The target is a transglycosylase SLT domain-containing protein from an Acidobacteriota bacterium.

Target sequence: MDSLLKTFNVDQARRNRVAQAIVSSSRKHNVDARLIASVMIVESRGNPFAISHSDAVGIMQIHVPTWAQTLDEEGINLFKIEDNVDFGVRILKHYVEQYGHDEGIKRYNGWNIGDPESAQNAEAYLRKVQRVYLSAIPTQ

Starting binder: MKLTFEEQAEAYNKNRKPLKRPTKKPSKKFKAKAKKAVDRLMKEAANATDEEFEEFLEEKAAKLFKKLGSKGADFIEEVMKKLEKKREKLKKKQ

Backbone model:
């Protein structure tokens, strides 16, 4: 885990905390830690304070308008690394279990099947995640 | 009506639209406001341990986002980035 985060220039000052959050959420939700790290790297490169112009917030880029009800009810602070990673993994798990590995990754980005532009964006997103994921294969 | 987690996830994909948000260029007034905020916040956290400083950043980012929303995104990111940079410089000085 730490070598992947180092390869993609995740801030050294928080790299261990990010790695621990990913491993903890991976174990809690039974989701591949390498996949979690790959999605996080594509979304924010480990920046817990990233805010998109579409209201995606934090290290896993959680879309606030979509999730506002659950975020409020559970008292989740999206700027806290552990909270953000755990919630992002819950979302990723839902899509991967419902739609399969590759389709699940596309839906994490946001994929409206009826929109051809959305499909192209989702495919490009999947290729970015796969590239990071493949670079994470440990040297034996 | 209250949605389940699964219903919220499916709504995201059904309702996603391209967001046409105007890109704002940073002004001198923007940069000066960000610097003032950074200087004030650094004073508030002057005696924080590294762990307390990270918690401080998380709490302040959440408070700013609650007040400003996504319209304040560039300001919040600039303030947080500068706070992190100033903290790193102080740690290197000993």
């Amino acid at each position: 885990m730490d070598s992947l985060l180092k390869t993609f220039n995740v801030d050294q000052a928080r790299r261990n905390r990010v790695a621990q959050a990913i491993v903890s959420s991976s174990r809690k939700h039974n989701v591949d830690a390498r996949l979690i790290a790959s999605v996080m790297i594509v979304e924010s490169r480990g920046n817990p304070f990233a805010i998109s112009h579409s209201d995606a917030v934090g290290i896993m880029q959680i879309h606030v308008p979509t999730w506002a009800q659950t975020l409020d009810e559970e008292g989740i602070n999206l700027f806290k690394i552990e909270d953000n990673v755990d919630f992002g993994v819950r979302i990723l798990k839902h899509y991967v279990e419902q739609y399969g590995h590759d389709e699940g990754i596309k839906r994490y980005n946001g994929w409206n099947i009826g929109d051809p532009e959305s499909a192209q964006n989702a495919e490009a997103y999947l290729r970015k995640v796969q590239r990071v994921y493949l670079s994470a294969i440990p040297t034996q | 009506m209250k949605l389940t987690f699964e219903e919220q996830a499916e709504a995201y994909n059904k309702n996603r639209k391209p967001l046409k948000r105007p890109t704002k260029k940073p002004s001198k007034k923007f940069k000066a406001k960000a610097k003032k905020a950074v200087d004030r916040l650094m004073k508030e956290a002057a005696n924080a341990t590294d762990e307390e400083f990270e918690e401080f950043l998380e709490e302040k980012a959440a408070k700013l986002f609650k007040k400003l929303g996504s319209k304040g995104a560039d300001f919040i990111e600039e303030v947080m980035k500068k706070l992190e940079k100033k903290r790193e410089k102080l740690k290197k000085k000993q």

All structures and effects described here were computed, not measured in experiments.

The first variant changed the binder's glutamate 58 to aspartate and glutamate 77 to arginine, and it scored below the starting design, which remained the baseline. In the third helix, Asp58 kept the salt bridge to the target's Arg17 and traded contact with Phe79 for a backbone hydrogen bond to Asn77. In the fourth, Arg77 lost the glutamate's contact with target Ala50 and its hydrogen bond to the Ile51 backbone, a plausible cost.

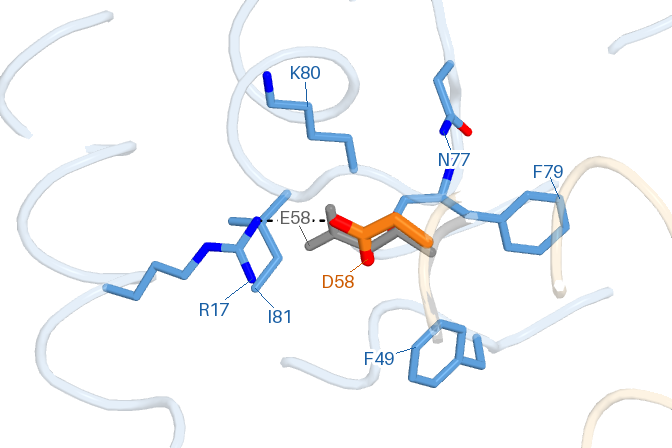
Glutamate 58 to aspartate near target Arg17, Asn77 and Lys80, with the old side chain in gray, the new one in orange and target residues in blue. Only one of the repeated predictions is pictured each time, with dashes for its possible hydrogen bonds; the text counts only contacts that most of the models share.

Predicted binding was weaker with glutamate 6 to isoleucine and isoleucine 76 to serine. Position 6, in the first helix, lay against the target's His94 either way. The small, polar Ser76 hardly reached target Ile51, so the loss of a hydrophobic contact may explain the drop.

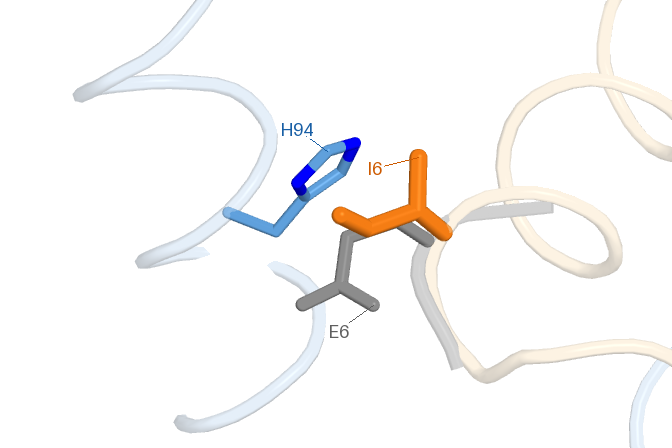
Glutamate 6 to isoleucine beside target His94.

Alanine 9 to methionine, paired with glutamate 54 to aspartate, left predicted binding about the same. Met9 kept the alanine's contacts with target Trp67, His94 and Tyr95 and also reached Ile91. However, the shorter Asp54 held target Arg17 without Arg14, and the binder's Glu10 lost its hydrogen bonds to His94 and Tyr99. Gains and losses may have cancelled.

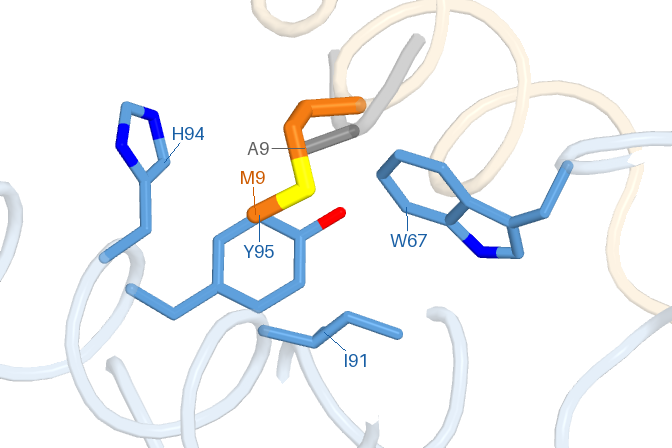
Alanine 9 to methionine among target Trp67, Ile91, His94 and Tyr95.

A variant combining tyrosine 12 to glutamine with glutamate 58 to aspartate was predicted to bind better. In the loop after the first helix, Gln12 gave up the tyrosine's contacts with target Asn109 and Gly110, stayed against His63 and Thr66, and hydrogen-bonded to Trp67. The binder's Glu10 gained a salt bridge to target Arg107, while Asp58 behaved as before. The slimmer glutamine may have let the loop settle, though neither substitution was tested alone. This became the baseline.

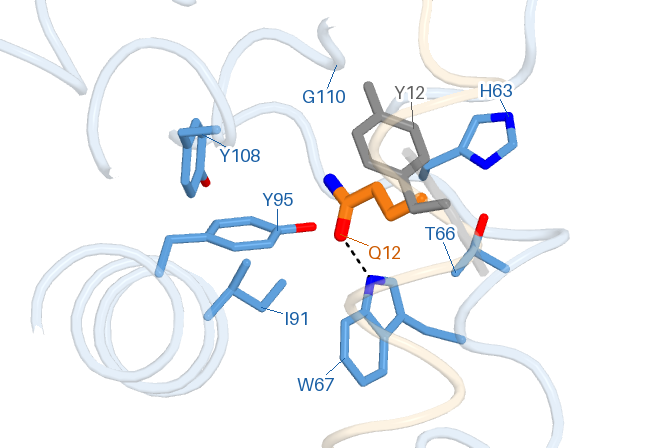
Tyrosine 12 to glutamine near target His63, Thr66 and Trp67.

With alanine 62 to proline and alanine 73 to serine, the design scored far below the baseline, and no reliable bound arrangement emerged. Ala62 had only grazed target Asn77 and Phe79, while Ala73 had rested on Ile51. Proline could have disrupted the third helix, and serine put a polar group at a hydrophobic contact, so either might be responsible.

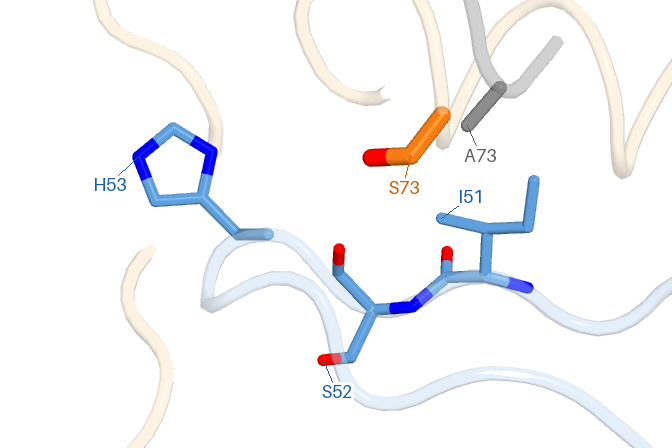
Alanine 73 to serine near target Ile51, Ser52 and His53.

Changing glutamate 54 to arginine and glutamate 77 to aspartate made little difference to predicted binding. Arg54 lay against the target's Arg17, replacing a salt bridge with like charges. Asp77 left target Phe49 and Ile51 and hydrogen-bonded to Asn47 instead. The contacts do not readily explain why the charge reversal was tolerated.

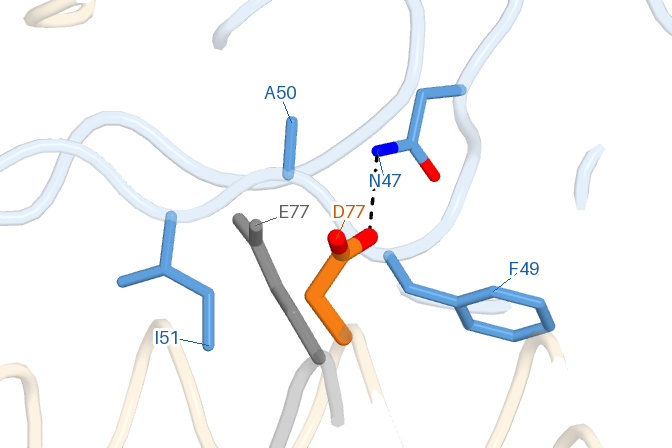
Glutamate 77 to aspartate near target Asn47, Phe49 and Ile51.

Glutamine 8 to arginine with glutamate 59 to valine scored level with the baseline. Arg8 kept the contacts with target Trp67 and Thr70 and added a hydrogen bond to Gln69, but the binder's Glu10 lost its salt bridge to Arg107. Position 59 stayed at the fringe of the interface.

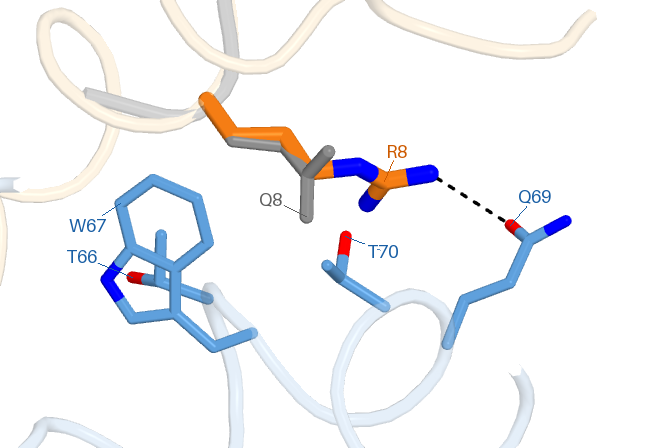
Glutamine 8 to arginine beside target Trp67, Gln69 and Thr70.

Next came aspartate 58 to glutamate and alanine 62 to leucine, which left predicted binding essentially unchanged. Glu58 kept the salt bridge to target Arg17 and exchanged the Asn77 hydrogen bond for contact with Phe79. Leu62 reached both Asn77 and Phe79, but the binder's Asn13 lost contacts with target Gly110 and Trp111, perhaps offsetting that gain.

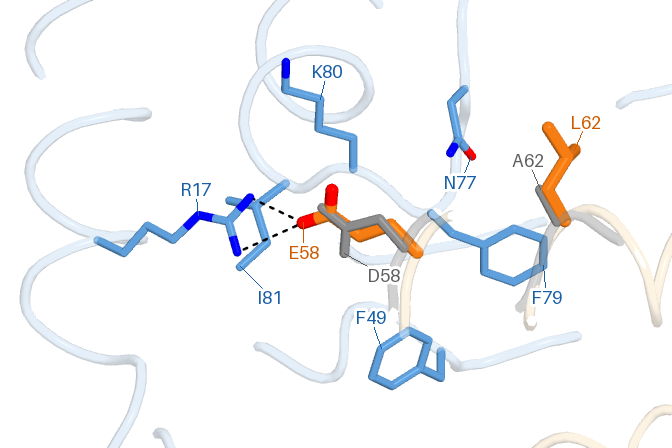
Aspartate 58 to glutamate and alanine 62 to leucine near target Arg17, Asn77 and Phe79.

Substituting aspartate 58 to serine and glutamate 77 to proline gave about the same predicted binding. Ser58 lost the salt bridge to target Arg17 but touched Phe79, and Pro77 stayed on Phe49 without the hydrogen bond to Ile51. The binder's Glu54 regained its pairing with target Arg14, possibly compensating. Neither lost bond appeared indispensable.

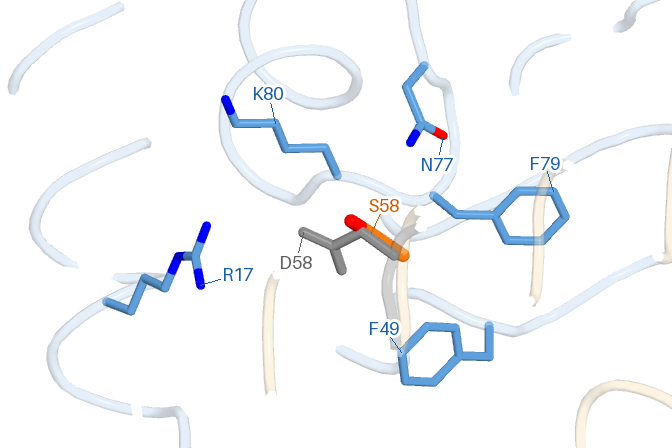
Aspartate 58 to serine near target Arg17, Phe79 and Lys80.

Predicted binding was stronger after glutamine 8 to isoleucine and leucine 19 to histidine. Ile8 gave up a hydrogen bond to target Thr70 and laid its branched, nonpolar side chain against Thr66 and Trp67. In the loop, Leu19 had touched target Ser52 and Gln61. His19 kept Gln61, reached Ala50 and Ile51, and hydrogen-bonded to Arg45, as suits a ring that can both pack and accept a hydrogen bond. The binder's Asn15 also formed hydrogen bonds with target Ser118. Both substitutions were carried into the new baseline.

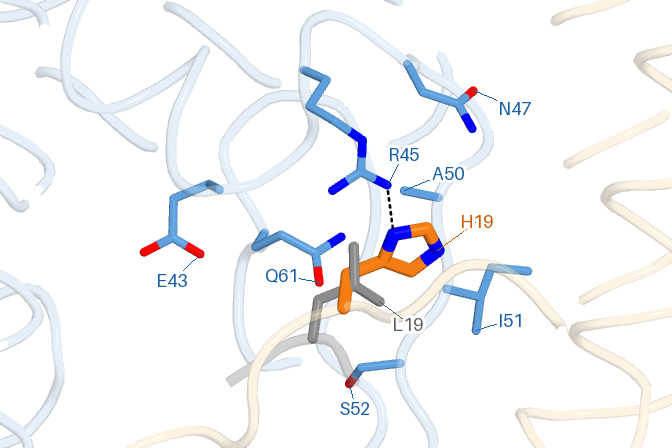
Leucine 19 to histidine among target Arg45, Ala50, Ile51 and Gln61.

Arginine 16 to glutamate together with alanine 61 to aspartate was predicted to bind far worse. The loop's Arg16 had formed a salt bridge with target Glu43 and hydrogen bonds to the backbones of Gln61, Tyr108 and Asn109. Glu16, carrying the same charge as Glu43, kept none of them. Asp61 brought a charge to the target's aromatic Phe49 and Phe79 and lost touch with the former. The binder shifted, and both changes probably contributed.

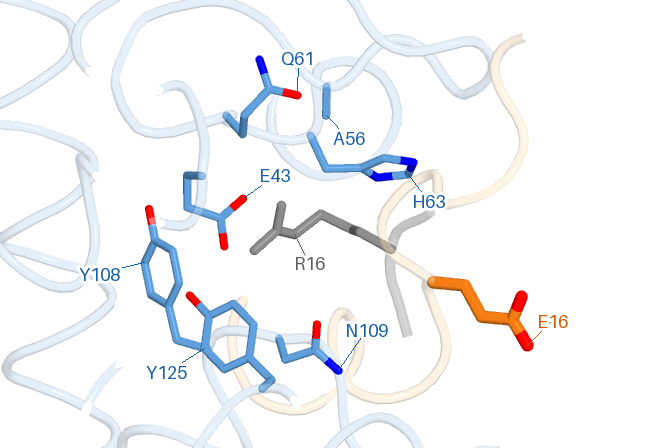
Arginine 16 to glutamate near target Glu43, Gln61 and Tyr108.

A variant carrying alanine 62 to phenylalanine and phenylalanine 65 to leucine scored below the baseline. Phe62 met target Asn77, and Leu65 kept the same partners, Ile51, Val57 and Phe79. The contacts offer no clear explanation, though leucine may have filled that hydrophobic patch less fully.

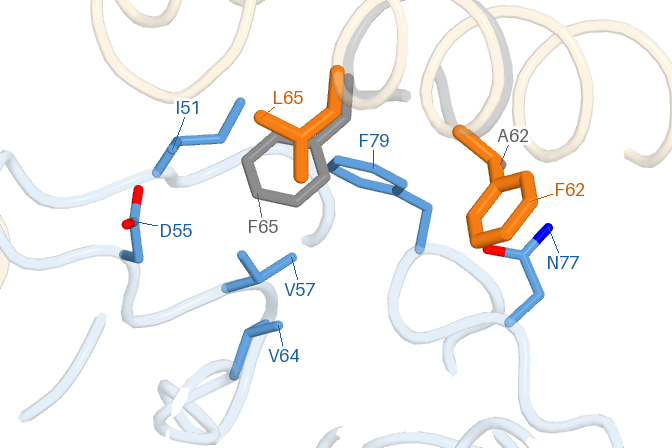
Phenylalanine 65 to leucine and alanine 62 to phenylalanine near target Ile51, Val57, Asn77 and Phe79.

Arginine 21 to phenylalanine and glutamate 84 to tyrosine weakened predicted binding. Each removed a like-charge pairing, with target Arg45 and Asp11 respectively. Phe21 settled against Ser44 and Arg45, and Tyr84 against Phe49. But position 84 lost its salt bridge to target Arg14 and the binder's Asn15 let go of Ser118, which may have outweighed the relief.

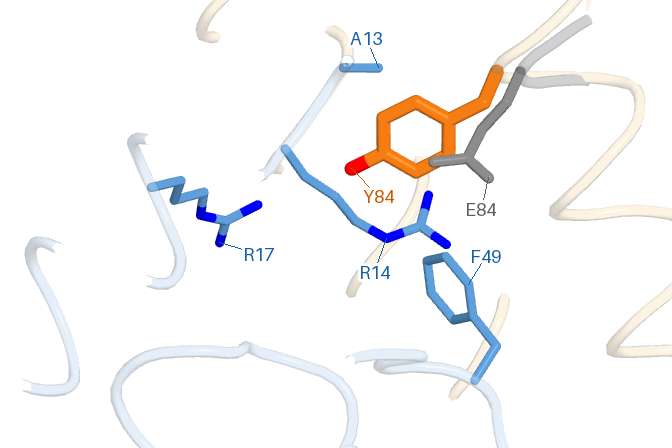
Glutamate 84 to tyrosine near target Arg14 and Phe49.

The design was predicted to bind worse with glutamine 12 to leucine and serine 70 to asparagine. Position 12, by now only lightly engaged, remained so. Asn70, in a loop, kept the hydrogen bond to target Asp55 and added bonds to the Ser52 and His53 backbones. Yet the binder shifted and its Asn15 lost target Ser118, so the local gain may have come at a wider cost.

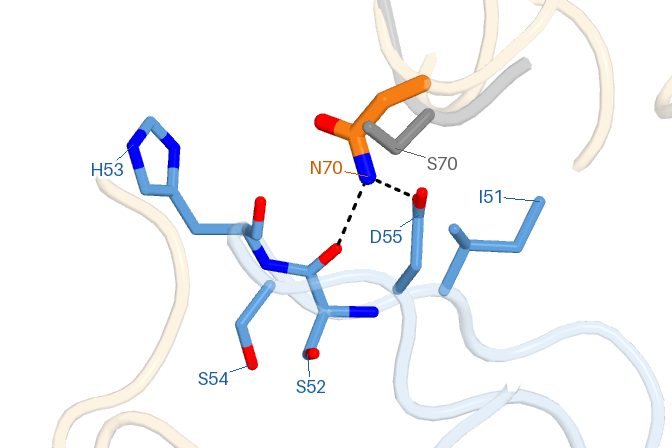
Serine 70 to asparagine beside target Ser52, His53 and Asp55.

Glutamine 12 to arginine with glutamate 77 to glutamine scored below the baseline. Arg12 reached the backbones of target Arg107 and Tyr108, while Gln77 kept the hydrogen bond to Ile51 but left Phe49. The binder's Asn15 again separated from target Ser118, suggesting that the new bonds came at the expense of the loop's existing fit.

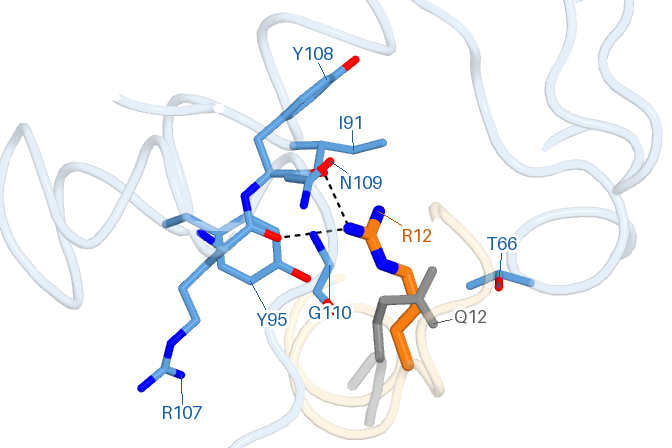
Glutamine 12 to arginine near target Thr66, Arg107 and Tyr108.

For isoleucine 8 to glutamine and histidine 19 to glutamine, predicted binding was weaker. Gln8 regained target Thr70 but lost Thr66. Gln19 hydrogen-bonded to Gln61 but had none of the histidine's contacts with Arg45, Ala50 and Ile51. The binder's Asn15 also lost its hydrogen bonds to target Ser118. Flexible amides seemed a poorer fit for this pair of positions.

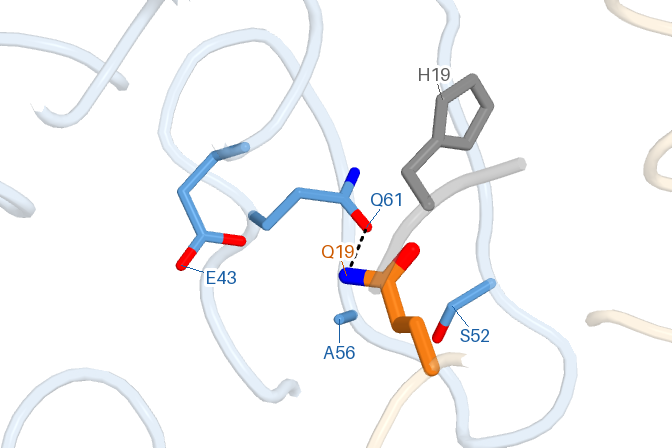
Histidine 19 to glutamine near target Ser52 and Gln61, with the old binder overlaid on the new pose.

Pairing isoleucine 8 to glutamine with aspartate 58 to glutamate gave much weaker predicted binding. Gln8 made the same exchange as before, Glu58 traded target Asn77 for Phe79, and the binder's Asn15 lost its bonds to Ser118. Since Glu58 had been tolerated alongside Leu62, and both variants that restored Gln8 fell, suspicion rests on losing Ile8. The contacts do not explain the size of this drop.

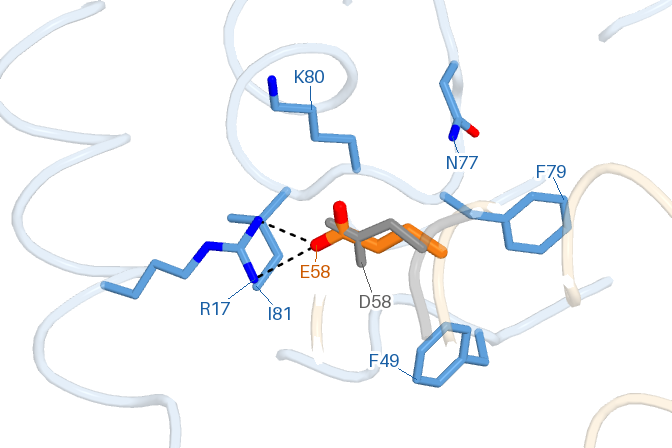
Aspartate 58 to glutamate near target Arg17, Asn77, Phe79 and Lys80.

Arginine 16 to glutamine and glutamate 54 to lysine produced a variant predicted to bind worse. The neutral Gln16 lost the salt bridge to target Glu43 and the backbone hydrogen bonds, only brushing Asn109 and Gly110. Lys54 lost the salt bridge to target Arg17. A positive charge at 54 had been tolerated earlier, which makes Arg16 the likelier loss.

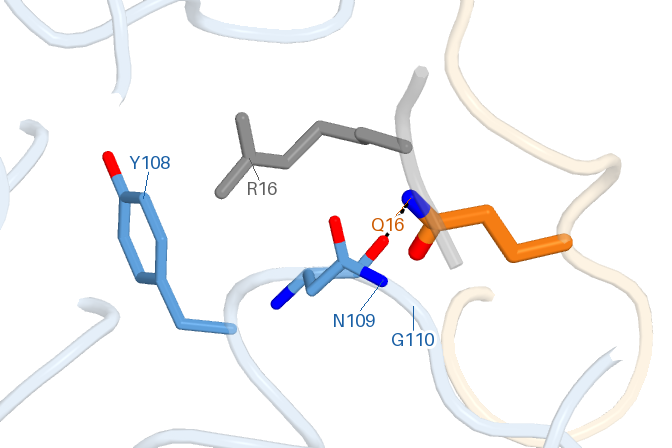
Arginine 16 to glutamine near target Tyr108, Asn109 and Gly110, with the old binder overlaid on the new pose.

With phenylalanine 5 to aspartate and methionine 80 to valine, the design scored far below the baseline. Phe5 had nestled among target Trp67, Phe87, Arg90 and Ile91. Asp5 abandoned that largely hydrophobic pocket for a hydrogen bond to His94, and the binder shifted. Val80 still touched target Phe49, so the missing aromatic ring was the more probable cause.

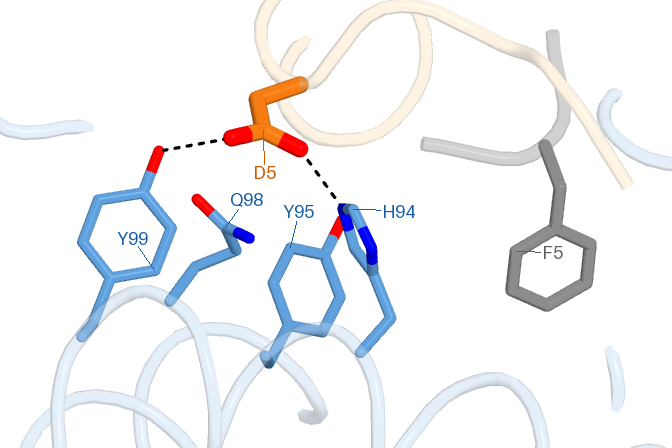
Phenylalanine 5 to aspartate near target His94 and Tyr95, with the old binder overlaid on the new pose.

The best design overall carried four substitutions: glutamine 8 to isoleucine, tyrosine 12 to glutamine, leucine 19 to histidine and glutamate 58 to aspartate. It was predicted to bind better than the start, with a confidently modelled interface.

Final binder: MKLTFEEIAEAQNKNRKPHKRPTKKPSKKFKAKAKKAVDRLMKEAANATDEEFEEFLDEKAAKLFKKLGSKGADFIEEVMKKLEKKREKLKKKQ

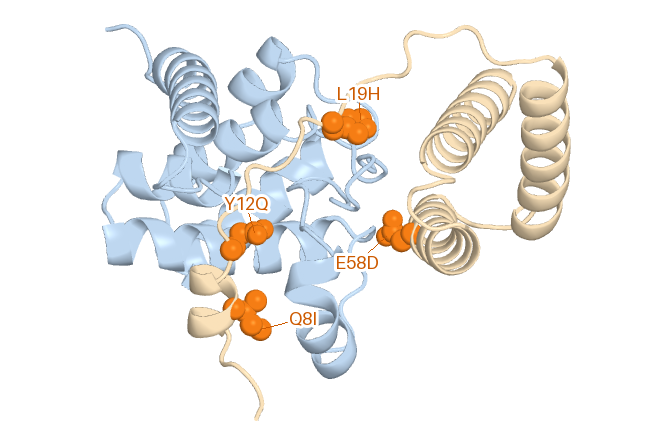
The final complex, with the target in pale blue, the binder in pale orange and the side chains that differ from the start as orange spheres.

The predictions favor a binder that covers two hydrophobic patches, although every substitution came in a pair and individual roles remain inferences. The target patch around Trp67, Phe87 and Ile91 suits an aromatic ring at binder position 5 and a branched, nonpolar side chain at 8, with room for alanine or methionine at 9. The patch formed by Phe49, Ile51, Val57 and Phe79 suits the binder's Leu57, Phe65, Ile76 and Met80, with small alanines at 61 and 73.

In the binder's loop, the predictions favor arginine at 16 for target Glu43 and nearby backbone groups, histidine at 19 for Arg45, and glutamine at 12. Asn15's hydrogen bonds to target Ser118 look worth preserving, since many weaker variants lost them. Among the binder's acidic residues, 54, 58 and 77 tolerated some replacements, while Glu84 may be worth keeping opposite target Arg14. The changes to avoid are charged or small polar side chains on the hydrophobic patches, proline at 62, removal of Arg16, and extra hydrogen bonds that pull the loop out of place.